Side-chain replacements in a minibinder against a CBS domain-containing protein

The target is a CBS domain-containing protein from Gammaproteobacteria.

Target sequence: MRSTAVKDHISKIHLVFNPDMDVTNAINKLVELKINAAPVVNDQGDVVGLLTERDCLSAALKSGYFAESVGKVSDFMSKDVRLIEADESILHVAEQAEHERLKQYLVLDENRLIGYLGHHEILKALIVLRGAV

Starting minibinder sequence: DEALEDFLYLFVNFPFTAGDDDEKDKKIYKAFFRKNYGEERGLSEDEADRLFDELMARAAEILKKLQ

The two are predicted to dock like this:
Amino acid sequence: MRSTAVKDHISKIHLVFNPDMDVTNAINKLVELKINAAPVVNDQGDVVGLLTERDCLSAALKSGYFAESVGKVSDFMSKDVRLIEADESILHVAEQAEHERLKQYLVLDENRLIGYLGHHEILKALIVLRGAV
Amino acid sequence: DEALEDFLYLFVNFPFTAGDDDEKDKKIYKAFFRKNYGEERGLSEDEADRLFDELMARAAEILKKLQ
Repeated sequence: MRSTAVKDHISKIHLVFNPDMDVTNAINKLVELKINAAPVVNDQGDVVGLLTERDCLSAALKSGYFAESVGKVSDFMSKDVRLIEADESILHVAEQAEHERLKQYLVLDENRLIGYLGHHEILKALIVLRGAV
Repeated sequence: DEALEDFLYLFVNFPFTAGDDDEKDKKIYKAFFRKNYGEERGLSEDEADRLFDELMARAAEILKKLQ
């Protein structure tokens, strides 16, 4: 069965970061665990951003590749992450992302954060859906 | 309990994400668990915290067996 619902195409949340964590430590953990993004969560349990591989690349380039400490997760995280509902169509989300040049979404199911979508997840979904005859 | 299984996977990864401040990271994971699991299930803060601690202990045992 091939579903267009966003919830069937998300990346699940495997780790979270605090905003005050050294960004180099966060980069190392994403690379070690082969995770392309993780939510950033404050002391109240609220998601305040998303740290992505692209954010990490920007941090690494600003540090000149070898700085031991270049800043906190909150200095580099994406703060303007769009929210979408679990039952929305991935096809509609893909069109919106291309049109508005949006890169990352947080996915909610009745106010519970269940995952995220980036370009990787969207492309994978489009390939899977095209495979339907 | 698919949501609970997703949180168990998150807790298995916790020892690898804990930097120099394990207690701060633990507070953040606990607050995240309360908000994204406990509230949906109608758990009190005490019930959510106790369940969080149980899941963390299970994750630690799983990691020990994998080593």

All structures and effects on binding described here are inferred by computation, and none has been measured.

1. The first design, D6S/I28W/Y29E/A31L, is predicted to bind more weakly than its parent, the starting minibinder. In the parent, binder D6 forms a salt bridge with target K12, I28 rests against target N18 and V41, and A31 grazes the target loop from D43 to G45. Binder Y29 lies against target V16 and hydrogen-bonds to its backbone. The variant cannot be placed reliably. Losing a charge pair and an aromatic hydrogen-bond donor could both be costly, but the replacements cannot be judged separately.

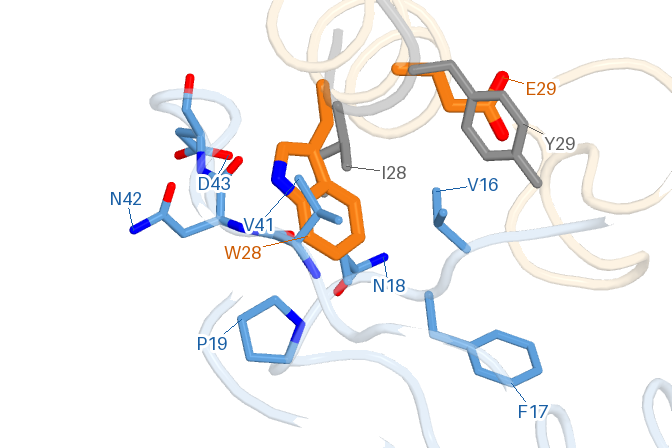
I28W/Y29E laid onto the parent's pose near target V16, N18 and V41, with old side chains gray, new ones orange and target residues blue. Each close-up shows one of several predicted models, with close polar atoms joined by dashes; only those that persist from model to model count as bonds in the text.

2. With L10M/T17V, predicted affinity is lower. Both positions lie in the binder's first helix, where L10 meets target H14 and T17 meets target L15. Methionine is more flexible than leucine, and valine exchanges the threonine hydroxyl for a methyl group. Without a dependable model of the new complex, it is unclear which change matters.

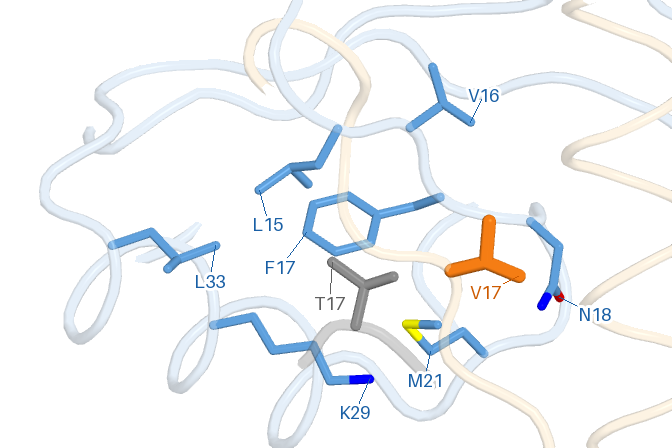
T17V superimposed on the parent's pose, with target L15, V16 and K29.

3. The design F16W/F32M is also predicted to bind more weakly. Binder F16 only brushes target K29, whereas F32, in the second helix, sits against the nonpolar target residues V16, V41 and L113. Methionine may cover this patch less well than a flat ring does, although the new pose is uncertain and the tryptophan could also contribute.

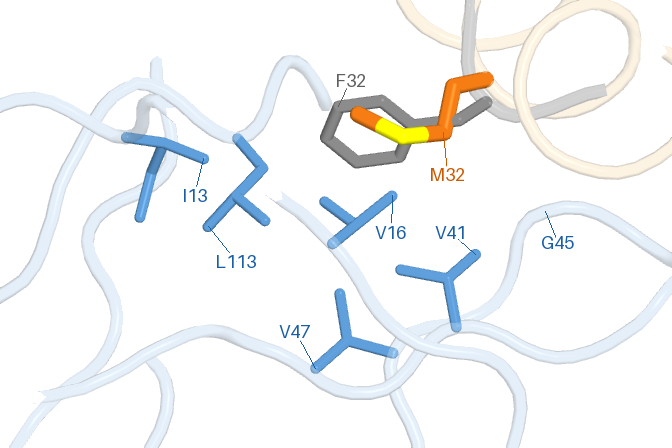
F32M among target V16, V41, V47 and L113.

4. L10Y/E40L lowers predicted affinity. The first replacement puts a larger, aromatic side chain where leucine touches target H14, and the second removes the carboxylate that pairs with target R112. Either could disturb the interface, and no trustworthy pose emerges to distinguish them.

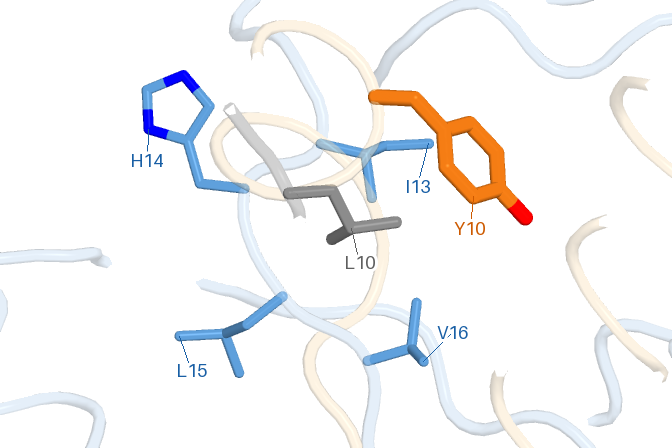
L10Y laid onto the parent's pose beside target I13, H14, L15 and V16.

5. For Y9F/A18D/F32N/K35E, the prediction is weaker binding. In the parent, binder Y9 leans on target H14, A18 has no steady partner, and K35 lies against target G45 while pairing with target D46. The variant has no well-defined pose, but two changes look chemically unfavorable: F32N offers a polar amide to a nonpolar patch, and K35E would bring like charges together.

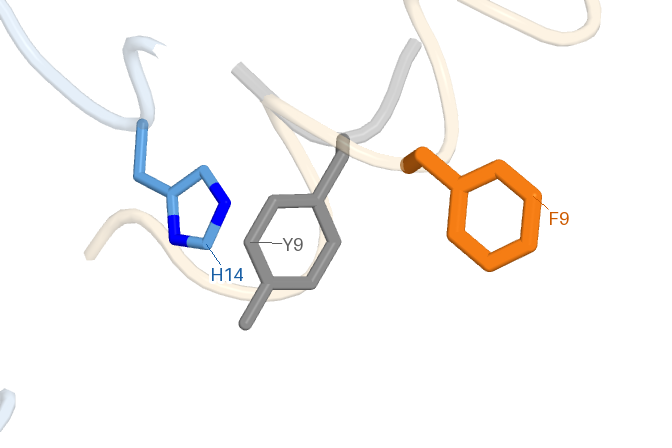
Y9F overlaid on the parent's pose next to target H14.

6. E40L alone is predicted to bind more weakly, so the starting minibinder remains the parent. Leucine cannot keep the salt bridge between binder E40 and target R112, and the modelled binder finds no definite position. The charge pair probably matters in this particular sequence, with leucine unable to compensate here.

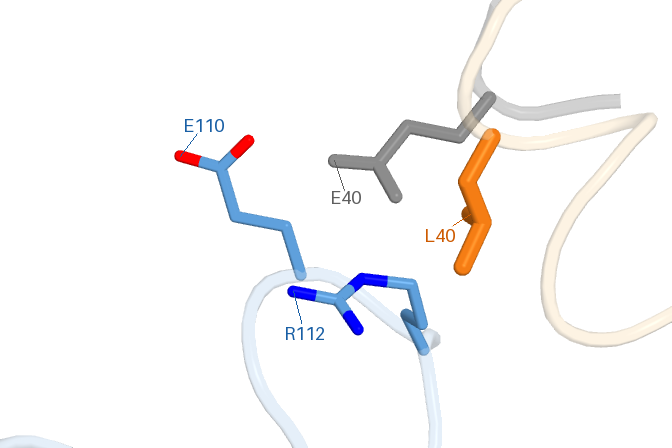
E40L laid onto the parent's pose, with target E110 and R112.

7. Y9F/N36Q is predicted to bind more tightly and becomes the parent. Without its hydroxyl, the ring at binder position 9 keeps its contact with target H14 and adds one with target K12. Binder Q36, one methylene longer than asparagine, retains the hydrogen bond to the backbone of target L113 but no longer packs against that residue. Both replacements are conservative and may refine an existing fit, though neither can be credited alone.

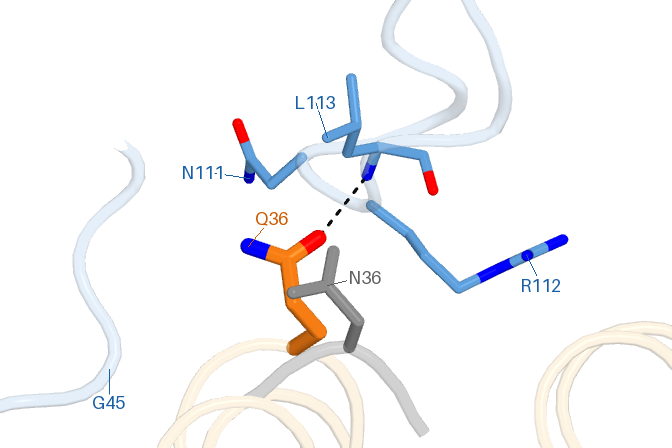
N36Q near target G45, N111, R112 and L113.

8. Predicted affinity is higher with K24Y, which is carried forward. In the parent, this lysine of the second helix forms a salt bridge with target D20. The tyrosine instead lies against target N18, and binder F32 gains a contact with target V47. A salt bridge competes with hydration of its two charges, so a ring resting on the target loop may be worth more here.

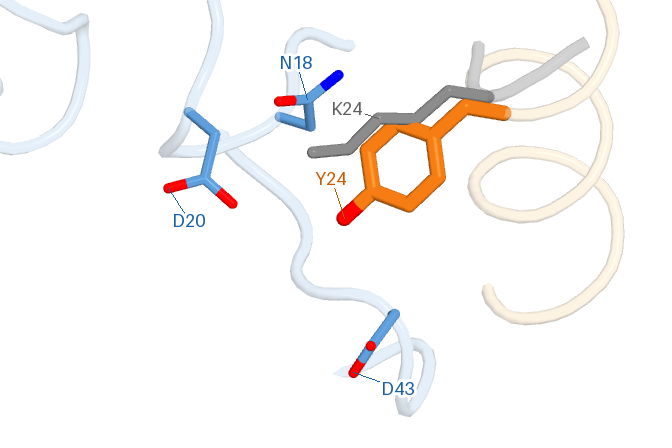
K24Y with target N18, D20 and D43.

9. The design L10F/Y29L is predicted to bind far more weakly. Binder L10 now sits against target I13 and L15, while Y29 still supplies both packing and a backbone hydrogen bond at target V16. Leucine cannot make that bond, and phenylalanine may fit poorly at position 10. Both explanations are tentative, since the variant has no reliable pose.

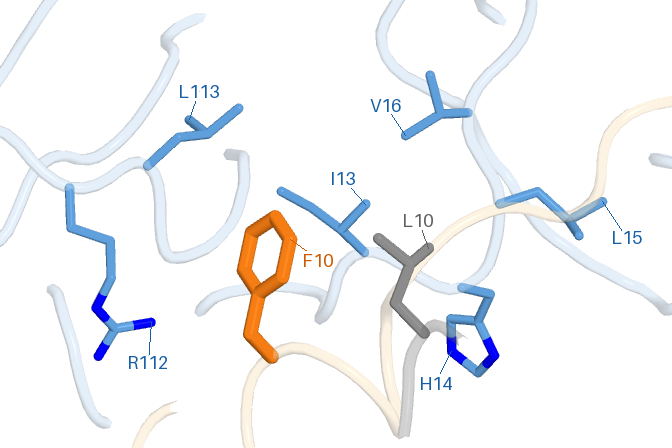
L10F superimposed on the parent's pose near target I13, H14 and L15.

10. With D20P, predicted affinity is much lower. Binder D20 lies in the loop between the first two helices and only skims target N25, a contact too slight to explain the loss. Proline restricts the backbone and removes an amide hydrogen, so it may distort the connection between the helices. The new complex is too uncertain to confirm this.

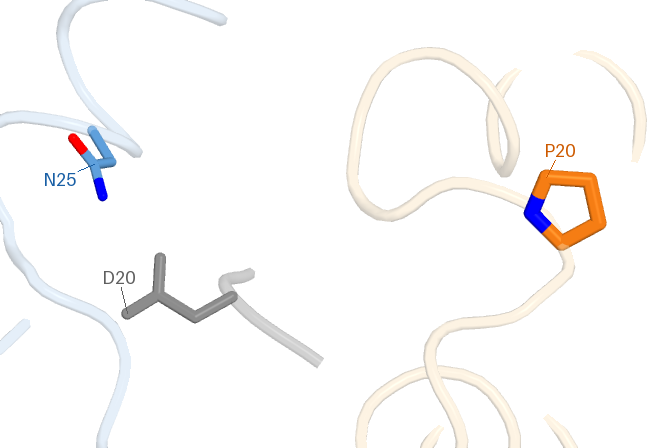
Binder replacement D20P laid onto the parent's pose beside target N25.

11. N13E likewise gives a far lower predicted affinity. Binder N13, in the first helix, hydrogen-bonds to the backbone of target H14. The asparagine amide can both donate and accept, whereas glutamate is longer, charged and normally only an acceptor. Loss of this bond is a likely cause, although the variant cannot be positioned with confidence.

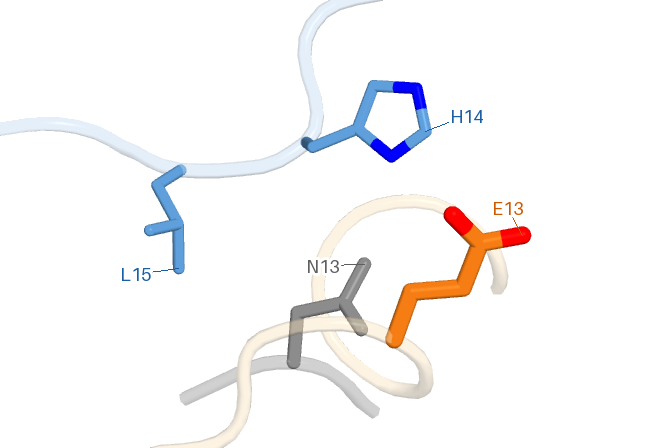
N13E overlaid on the parent's pose, with target H14 and L15.

12. F16Q/F32L is predicted to bind much more weakly. In the parent, binder F16 touches target L33, and F32 spans target V16, V41, V47 and L113. The variant yields no convincing pose. Every design lacking F32 has lost predicted affinity, which suggests that the patch favors a broad ring, but each has carried other replacements too.

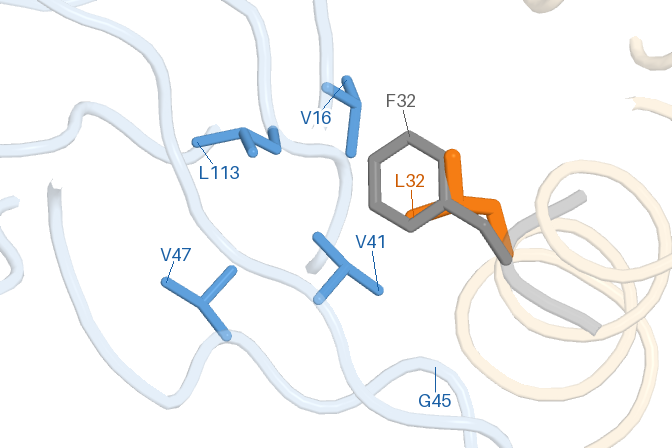
F32L among target V16, V41, V47 and L113.

13. Predicted affinity is lower for A18F/D20P, and the parent is retained. Binder A18 contacts target F17, M21, N25 and K29, of which the phenylalanine keeps F17 and M21, while P20 has no steady partner. Binder L10 and T17 gain contacts with target H14 and L15, respectively, and I28 loses target N42. The predicted loss is smaller than with D20P alone, so the ring may partly offset the proline through nonpolar packing.

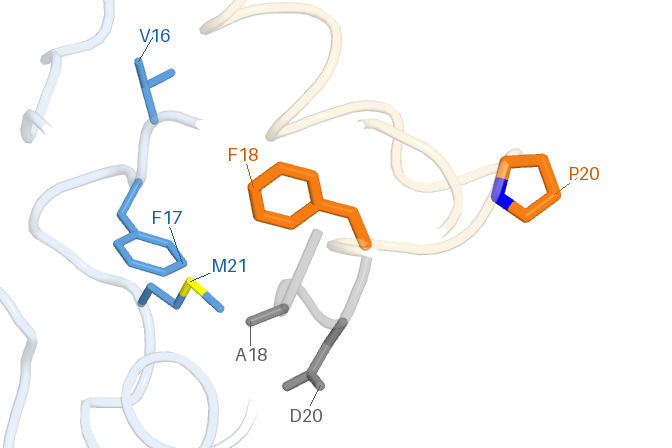
A18F/D20P near target V16, F17 and M21, with the parent laid onto the new pose.

14. T17V/A18F/D25M/E40L is predicted to bind more tightly and becomes the parent. Binder V17 packs against target L15 and K29, which threonine only grazes, and F18 again meets target F17 and M21. Binder M25 exchanges the aspartate's hydrogen bond to target N18 for packing on target F17 and N18, while L40 lies against target N111 and R112. Elsewhere, binder Y24 gains hydrogen bonds to target N18 and D43, L10 gains target H14, and I28 loses target N42. Added nonpolar contact plausibly explains the result, but the credit belongs to the group. Unlike in design 6, the parent's E40 only brushes target E110 and N111, so there is no salt bridge to lose.

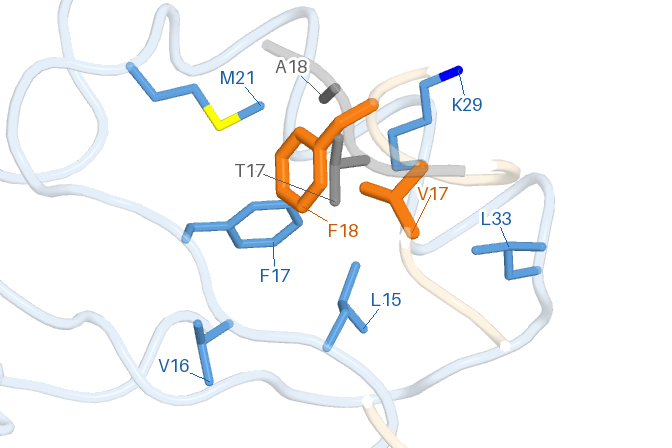
T17V/A18F near target L15, F17, M21 and K29, with the parent superimposed on the new pose.

15. F16R/R41N raises predicted affinity, and both replacements are kept. Binder position 16 shifts from a marginal contact with target K29 to one with target L33, and binder position 41 has no steady partner before or after. These contacts do not explain the gain. The effect may be indirect: binder F9 adds target I13 and V17 gains a backbone hydrogen bond with target K29, although F32 loses target V16.

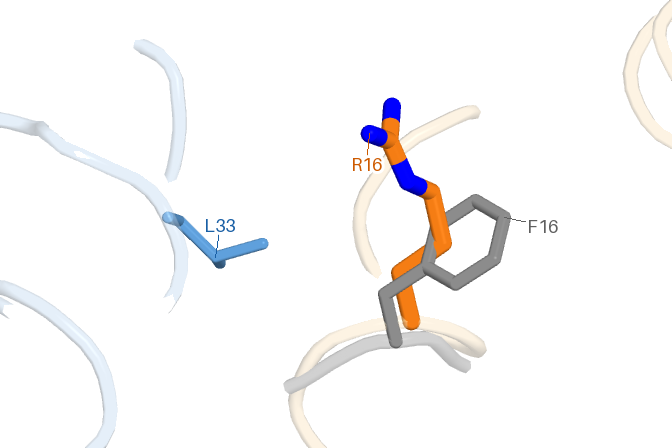
F16R beside target L33.

16. L55V/L66Q leaves predicted affinity about the same, and the parent stands. Both positions are in the binder's third helix, and neither the old nor the new side chains make lasting contact with the target, which probably accounts for the neutral result.

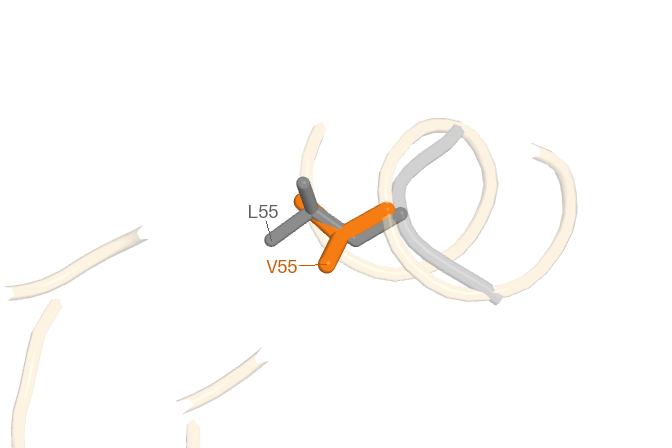
L55V, with no target residue close enough to be drawn.

The best design overall is design 15, which is predicted to bind far more tightly than the starting minibinder and has a confidently modelled interface. It carries Y9F/F16R/T17V/A18F/K24Y/D25M/N36Q/E40L/R41N.

Final sequence: DEALEDFLFLFVNFPRVFGDDDEYMKKIYKAFFRKQYGELNGLSEDEADRLFDELMARAAEILKKLQ

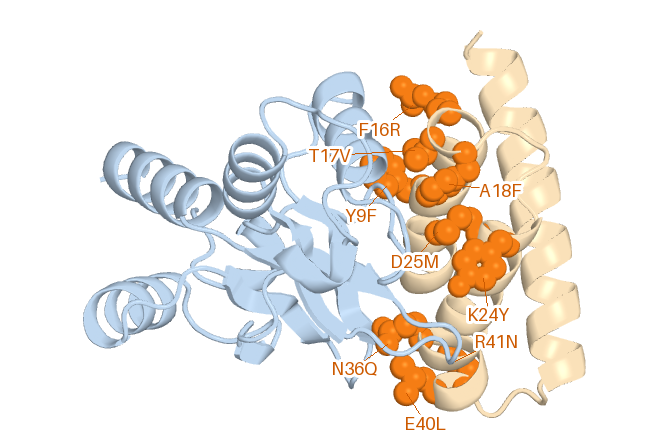
The final complex, with the target pale blue, the binder pale orange and side chains that differ from the start as orange spheres.

The predictions favor a binder whose first two helices combine nonpolar packing with hydrogen bonds to the target backbone. Binder N13, Y29 and Q36 supply those bonds, at target H14, V16 and L113, through neutral amide or hydroxyl groups. In the first helix, nonpolar F9, L10, V17 and F18 cover target K12 to L15, M21 and K29. In the second, M25, I28 and the F32 ring cover target F17, N18, V41 and V47, while Y24 offers both a ring and hydrogen bonds at target N18 and D43. Complementary charges complete the interface, with binder D6 paired to target K12 and R112 and binder K35 to target D46.

The predictions most clearly disfavor glutamate at binder position 13 and proline at loop position 20. They also argue against replacing binder L10, Y29 or F32, although that evidence comes only from combined replacements. Leucine at binder position 40 depends on context: it is disfavored where it removes a salt bridge, but is accommodated alongside other nonpolar replacements once that bridge is absent.